# Reading a minibinder interface on an M23 metallopeptidase

The target is an M23 family metallopeptidase from Actinomycetes, or possibly one domain of it: MKKLFCVCTCLVFALSRCPTSSAVPHYRFLWPCGYKSRVVRSFAPPAKKWLAGHRGVDLACGRKIFAPAAGTVYFSGNIAGKYVISIKHSEHLRTTYEPVRSDLKKGQSVKKGQFIGTLMPGHHDALHWGALVGRDRYINPLQFLFGPIRLKPL

The starting design is a 75-residue minibinder: QDYKRIFELLGKQEFQDDDDVEMVANMLLMNYGIYPELVKGFEEFMKKNPEEFEGNEEMSDKLLKRMQEIAKQDQ

Backbone model:
């Protein structure tokens, strides 16, 4: 078990576990639309890593997009004709937002709830919101809105 | 046919470092999946259209390698 600062402060919200600095409680995300949003397309990962599927959720958002949690801009720009911004929240957790045009640059810090960009017109006019663990493992970003470490239901 | 447009755009893709290669691969995976036919199609497109990738050869080869890694079954 690799622990750098897994100390007394971790015991408060990890119940019986000591979260590392890389395992921040995921119930701490805000909605990227700035409000609780209608899920237009659910998370539906494929059975195999290489197959097609839905590796995020589509949210009905207004034009302003906000950081669900603090982090550092991992990418901000255009990929194959689509505006993308990605935020690194911890050593192993990144999130992605498309189609979102941002004036933020790689390496800039963002605060929880900070405006990060403008939703651009797209095929569905919805925000694609993805959560990535490690290099290529997608997980449902909605789970971070409620968190599995809560002592009381929402 | 949809793949040809994507491959043309990838030829014009700006890469600053290896993190950008990873980000492009992630975006392809998130939006389309990275299956063997897509990987083979990209490889063939680069071979048939080397001029589309002028100035991007090294990074495009890195992208192809990363796509091949993702397309493999286990790990």
């Amino acid at each position: 078990m690799k622990k750098l600062f897994c100390v007394c402060t971790c015991l408060v919200f990890a119940l019986s576990r000591c979260p590392t600095s890389s395992a921040v409680p995921h119930y701490r995300f805000l909605w990227p639309c700035g409000y609780k949003s209608r899920v237009v397309r659910s998370f539906a990962p494929p059975a195999k890593k290489w197959l097609a599927g839905h590796r995020g959720v589509d949210l009905a958002c207004g034009r302003k997009i906000f950081a669900p949690a603090a982090g550092t801009v991992y990418f901000s720009g255009n990929i194959a004709g689509k505006y993308v911004i990605s935020i690194k929240h911890s050593e192993h957790l990144r999130t992605t937002y498309e189609p979102v045009r941002s004036d933020l640059k790689k390496g800039q810090s963002v605060k929880k709830g900070q405006f990060i960009g403008t939703l651009m017109p797209g095929h569905h006019d919805a925000l694609h919101w993805g959560a990535l663990v490690g290099r290529d493992r997608y997980i449902n970003p909605l789970q971070f809105l409620f968190g599995p470490i809560r002592l009381k239901p929402l | 046919q949809d793949y040809k447009r994507i491959f043309e755009l990838l030829g014009k893709q700006e890469f600053q470092d290896d993190d950008d290669v990873e980000m492009v691969a992630n975006m392809l995976l998130m939006n389309y999946g990275i299956y063997p036919e897509l990987v083979k199609g990209f490889e063939e497109f680069m071979k048939k259209n080397p001029e589309e990738f002028e100035g991007n050869e090294e990074m495009s080869d890195k992208l192809l390698k990363r796509m091949q890694e993702i397309a493999k079954q286990d790990q």

The site is a set of target strands and their flanking loops. Tyr74, Phe75, Ile79 and Val84 offer a hydrophobic surface, next to a polar region that includes Lys82, Arg94, Glu98 and His128. The loops supply Trp50, Ala80, Lys106, Arg135 and Asp136. The binder lays its second helix across this site, with support from its loops and helices 1 and 4.

All structures and binding outcomes here come from computation, not measurement.

## 1. R66E

In helix 4 of the binder, Arg66 forms a salt bridge with target Asp136 and rests against Arg135 despite their like charges. With glutamate here, the variant is predicted to bind far worse than the start.

No reliable pose emerges, so the new contacts are unknown. An acid close to Asp136 may be repelled.

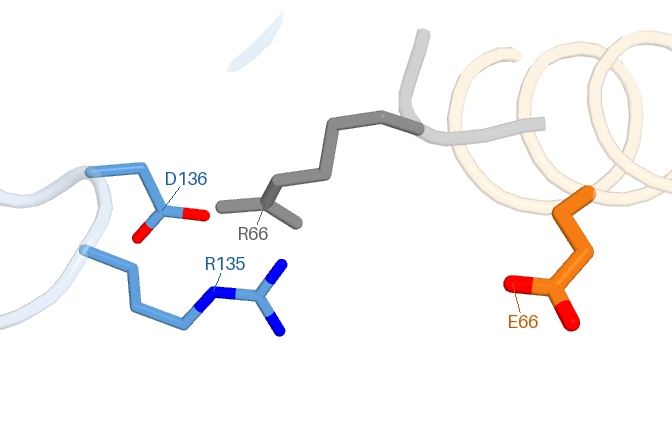
R66E laid onto the earlier design's pose, with the old side chain gray, the new one orange and target Arg135 and Asp136 blue. The close-ups each come from a single predicted structure, whose polar contacts are dashed; a bond that most other predictions lack is treated as absent in the text.

## 2. V24A

Alanine replaces Val24, a helix 2 residue that sits against target Ile79. The variant scores about level with the start, which remains the best design so far.

Ala24 only grazes Ile79, but binder Leu10 reaches target Ala80, and the salt bridge to target Lys106 passes from Asp20 to Asp19. These adjustments may offset the lost packing.

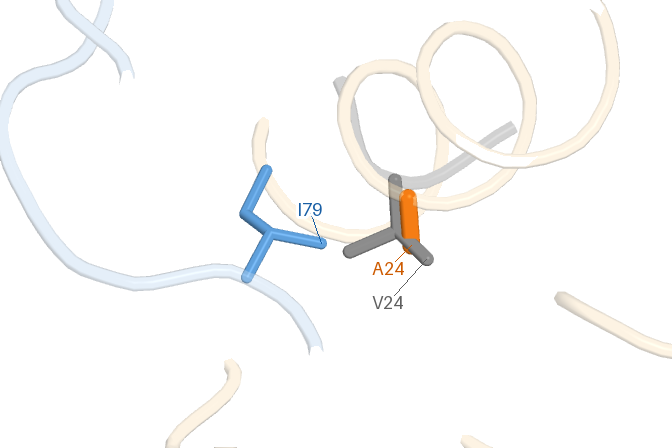
V24A beside target Ile79.

## 3. M30D

Met30, in helix 2, lies against target Glu98, His128 and Tyr138. Changing it to aspartate is predicted to improve binding, and M30D is carried forward.

Asp30 hydrogen-bonds to His128. A short polar side chain seems to suit this spot, enough to outweigh the like charge of nearby Glu98. The gain also comes despite the loss of binder Asn26's hydrogen bond to Arg94 and Arg66's salt bridge to Asp136.

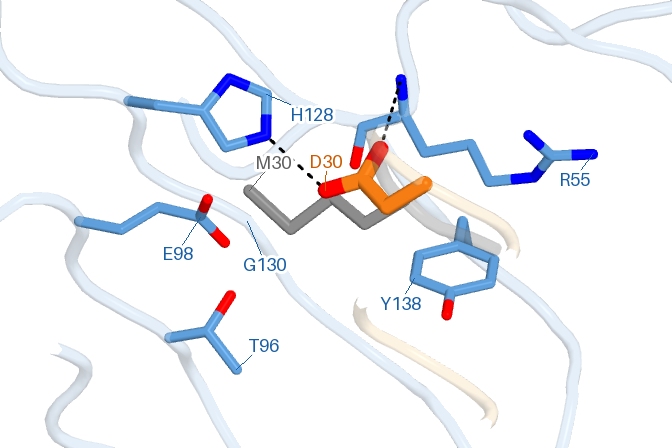
M30D among target Arg55, Glu98, His128 and Tyr138.

## 4. M23Y/V24W

Two helix 2 residues become aromatic: Met23, which touches target Tyr74, Phe75, Ile79 and Ser86, and Val24, which touches Ile79. The pair scores far below the best design so far and is dropped.

The binder has no dependable placement. The rings may be too bulky to fit between helix and strands, though neither can be blamed individually.

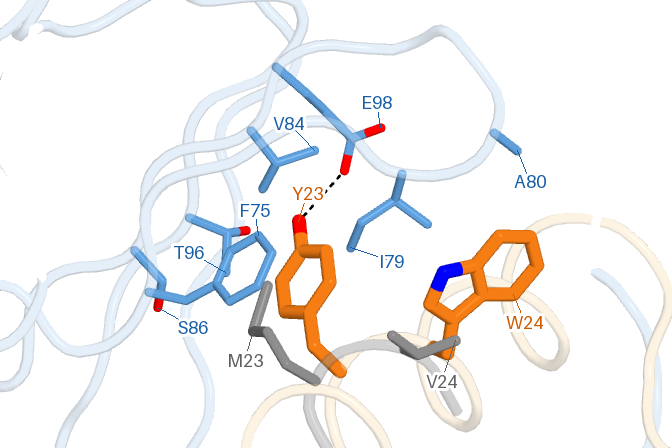
M23Y/V24W with target Phe75, Ile79, Val84 and Ser86.

## 5. M27I/R66D

Met27, on helix 2 against target Ile79, becomes isoleucine, while Arg66, against target Arg135, becomes aspartate. The result is a far poorer predicted binder, and neither substitution is kept.

Again the pose is uncertain. The echo of R66E suggests that an acid at position 66 is harmful, but isoleucine's branched shape could also contribute.

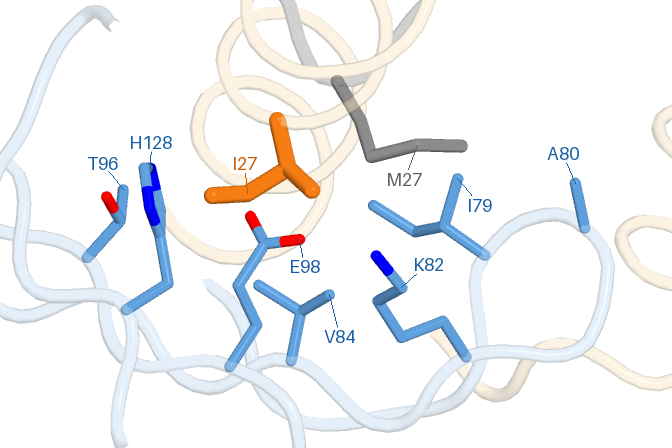
M27I laid onto the earlier design's pose, near target Ile79, Lys82, Val84 and Glu98.

## 6. M27F

This time Met27, with its contact to target Ile79, changes to phenylalanine. The substitution is computed to be favorable and joins M30D in the best design so far.

Phe27 keeps Ile79 and also reaches target Lys82, Val84 and Glu98, so the ring probably fills space that methionine leaves open. Binder Asn26 recovers hydrogen bonds to Arg94 and the Arg135 backbone, and Arg66 pairs with Asp136 again.

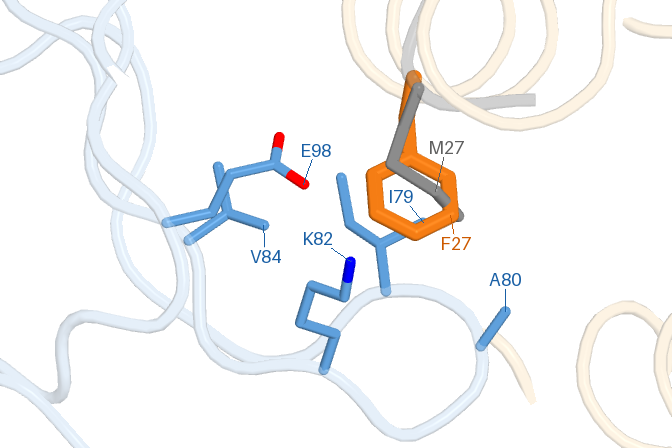
M27F with target Ile79, Lys82, Val84 and Glu98.

## 7. Y35T

Tyr35, in the loop after helix 2, covers target Trp50, Leu51 and Ala52 and hydrogen-bonds to the Ala52 backbone. Threonine in its place leaves predicted binding about the same and is not adopted.

Thr35 retains only the Trp50 contact, and Arg66's salt bridge is lost. Tyrosine's wider reach apparently adds little, a reminder that a visible contact need not be a valuable one.

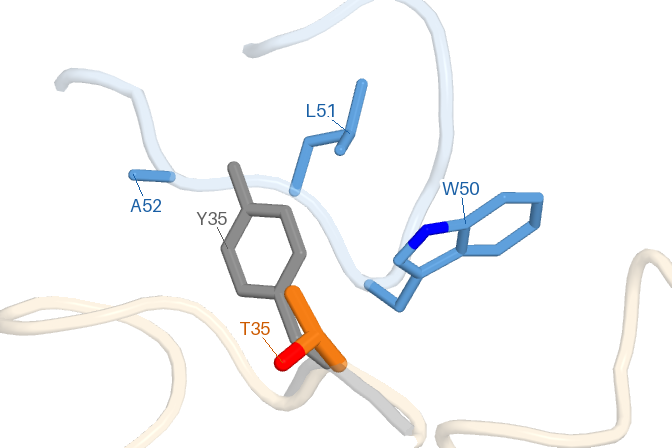
Y35T beside target Trp50, Leu51 and Ala52.

## 8. I34V

In the same binder loop, Ile34 makes a backbone-to-backbone hydrogen bond with target Trp50. The valine variant scores on a par with the best design so far, so Ile34 stays.

The bond persists, as expected for an interaction that uses no side-chain atoms. Binder Pro36 gains contact with Trp50 while Asp74 loses it, perhaps an even trade.

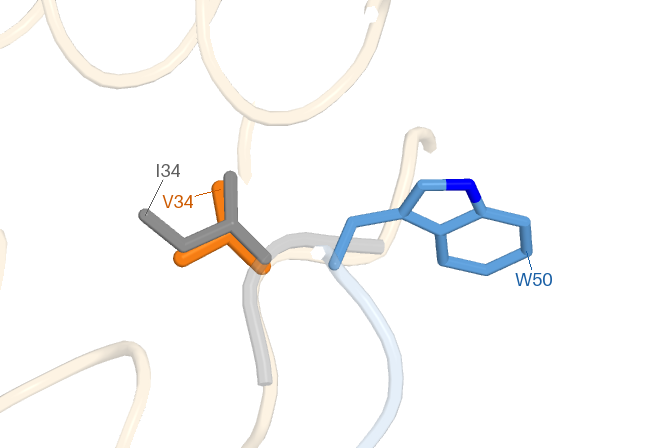
I34V next to target Trp50.

## 9. Q13D

Gln13, in the loop after helix 1, hydrogen-bonds to the target backbone at Asn78 and Ala80. Aspartate here is predicted to impair binding severely and is discarded.

Asp13 holds only the Ala80 bond. The pose shifts, costing binder Asp19 its backbone hydrogen bond to Tyr74 and Asp20 its contact with Phe75. Glutamine's amide can both donate and accept hydrogen bonds, whereas the shorter aspartate only accepts, which may make it a weaker anchor.

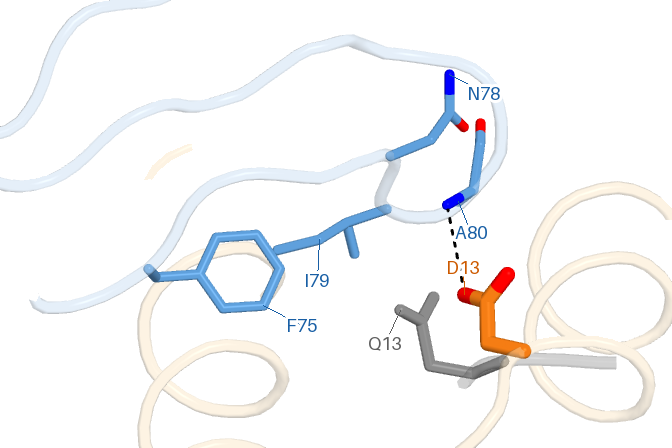
Q13D with target Phe75, Asn78, Ile79 and Ala80.

## 10. Q16V/D30P

Valine replaces Gln16, a loop residue touching target Lys106, and proline replaces Asp30, the partner of target His128. Together they are computed to be strongly unfavorable, and both are set aside.

Val16 makes no lasting contact, and Pro30 merely brushes target Ala52, Gly53 and Arg55. The His128 bond disappears, as do binder Asn26's bonds to Arg94 and Arg135. Proline may distort helix 2, but its effect cannot be separated from valine's.

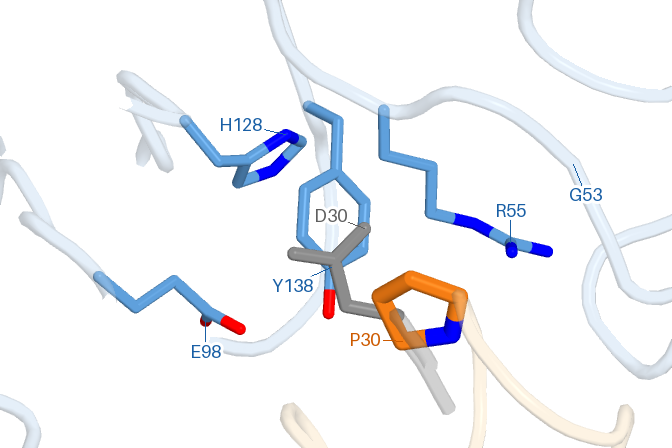
D30P among target Gly53, Arg55, Glu98, His128 and Tyr138.

## 11. Q16W

Here Gln16, beside target Lys106, changes on its own to tryptophan. The variant is predicted to bind much worse, so glutamine stays.

Trp16 finds no stable partner on the target. Binder Asp19 gains a salt bridge to Lys106, while Glu22 no longer rests on Arg135. These modest changes do not explain so large a drop.

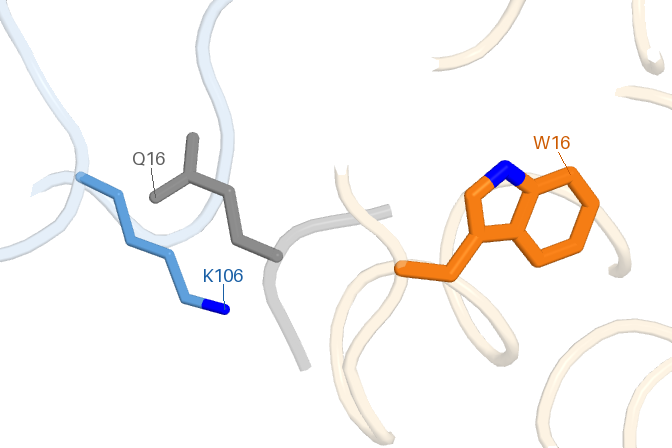
Q16W near target Lys106.

## 12. E69R

Glu69, in helix 4, makes only glancing contact with target Arg135. Reversing its charge with arginine is computed to be roughly neutral, and the best design so far is unchanged.

Arg69 has no persistent target contact, suggesting a peripheral position. Binder Gln16 also leaves Lys106 at no evident cost, so that contact is unlikely to account for the Q16W result.

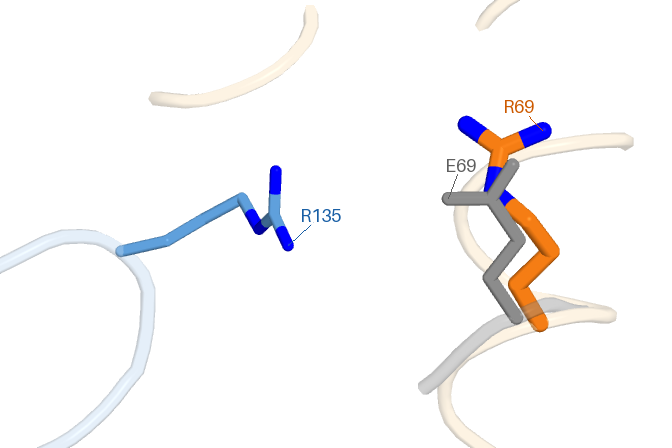
E69R near target Arg135.

## 13. I6L/Y35S

Ile6, in helix 1 and without a regular target contact, becomes leucine. Tyr35, spread over target Trp50, Leu51 and Ala52, becomes serine. This variant scores above the best design so far, and both substitutions are carried forward.

Leu6 just reaches target Ala80, Ser35 keeps the Trp50 contact, and binder Leu29 settles against Tyr138. The contacts offer no clear reason for the gain, and neither substitution can take sole credit.

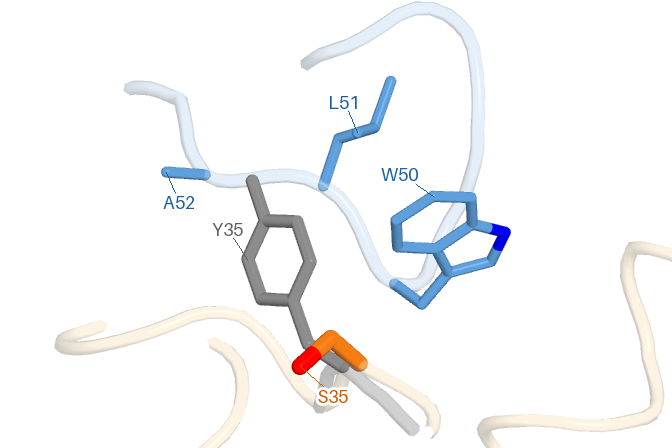
Y35S beside target Trp50, Leu51 and Ala52.

## 14. L6F

The new Leu6, which skims target Ala80, is enlarged to phenylalanine. That makes a poorer predicted binder, and leucine is retained.

Phe6 lies more fully against Ala80, so the contacts alone do not account for the decline. The ring may fit less comfortably within the binder itself.

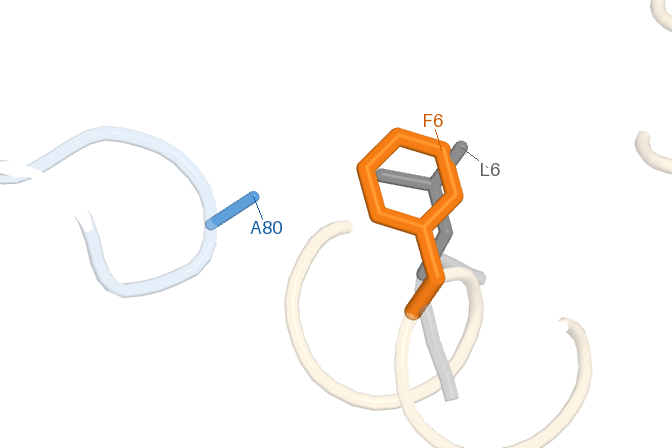
L6F next to target Ala80.

## 15. L9Y/D74I

Leu9, on helix 1 against target Ala80, becomes tyrosine. Asp74, near the binder's C terminus and against target Trp50, becomes isoleucine. The combination is predicted to impair binding and is not kept.

Tyr9 extends over Ala80 and Gly81, and Ile74 still meets Trp50. Elsewhere, binder Glu22 loses its packing against Arg135, as does Asp30 against Tyr138. Either substitution might be disturbing how helix 2 sits.

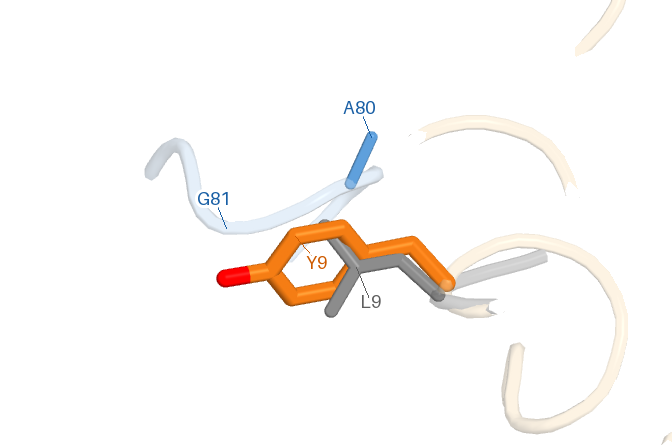
L9Y with target Ala80 and Gly81.

## 16. F27K

Lysine replaces Phe27, whose ring touches target Ile79, Lys82, Val84 and Glu98. The variant scores below the best design so far, which keeps its phenylalanine.

Lys27 still contacts Ile79 and Val84 and forms a salt bridge with Glu98, but binder Asn31 loses its hydrogen bond to Lys82. The salt bridge probably does not repay the cost of placing a charge on a hydrophobic patch near another lysine.

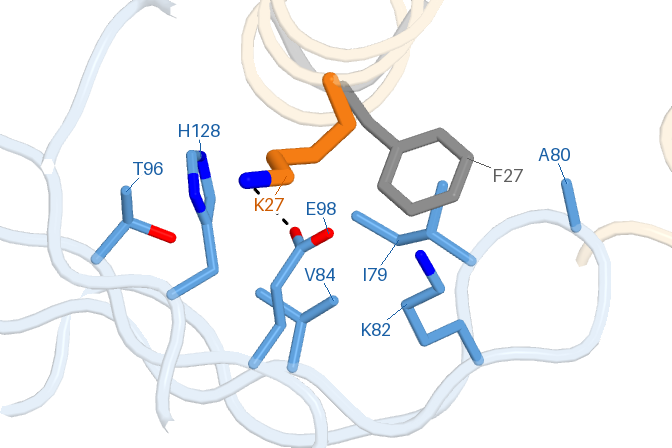
F27K among target Ile79, Lys82, Val84 and Glu98.

## 17. V24I/F27M

Val24, against target Ile79, grows to isoleucine, while Phe27, spanning Ile79, Lys82, Val84 and Glu98, returns to methionine. This variant is predicted to bind worse, and neither substitution is adopted.

Both new side chains touch only Ile79. Losing the ring's wider coverage is a plausible cause, consistent with M27F, although V24I may share responsibility.

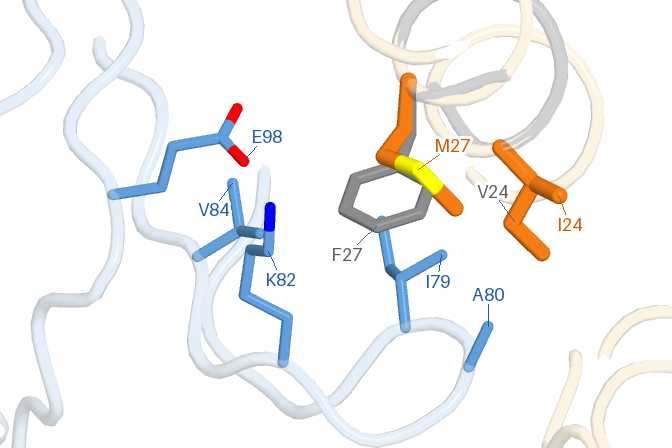
V24I/F27M with target Ile79, Lys82, Val84 and Glu98.

## The final design

The best design overall carries I6L/M27F/M30D/Y35S: QDYKRLFELLGKQEFQDDDDVEMVANFLLDNYGISPELVKGFEEFMKKNPEEFEGNEEMSDKLLKRMQEIAKQDQ

It is predicted to bind far better than the start, and its interface is modelled with confidence.

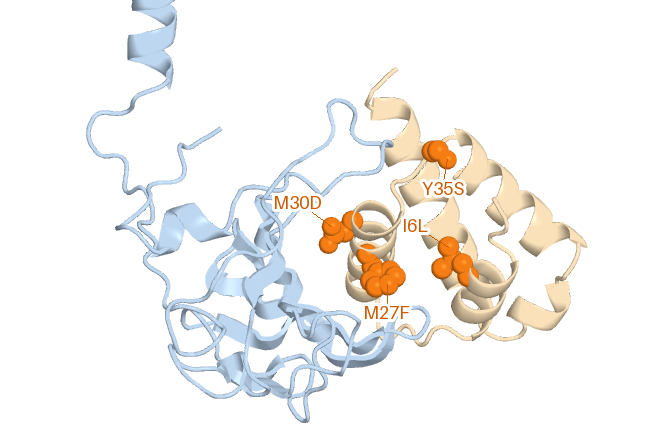
The whole final complex, with the target pale blue, the binder pale orange and the side chains that differ from the start as orange spheres.

## What this target wants from a binder

The predictions favor an interface carried by helix 2, with hydrophobic and polar side chains matched to the surface beneath. At binder position 27 they prefer phenylalanine to methionine or lysine, covering target Ile79 and Val84. At position 30 they prefer aspartate, hydrogen-bonded to His128, to methionine. Binder Met23 and a small residue at 24 complete the hydrophobic face. Asn26 and Asn31 add hydrogen bonds, and Asp17, Asp20 and Glu22 pair with target Lys106 or Arg135, though these five positions are not varied.

Away from that helix, the predictions favor keeping Gln13 for its bonds to the target backbone, Arg66 near target Asp136, and Gln16, whose role is unclear. Leu6 and Ser35 are favored as a pair. Positions 34, 35 and 69 appear tolerant.

They disfavor acids at 13 or 66, phenylalanine at 6 and tryptophan at 16. Paired substitutions also argue, less directly, against large aromatics at 23 and 24, proline at 30, and L9Y/D74I. Of the positions where an aromatic ring is introduced, only 27 shows a predicted benefit.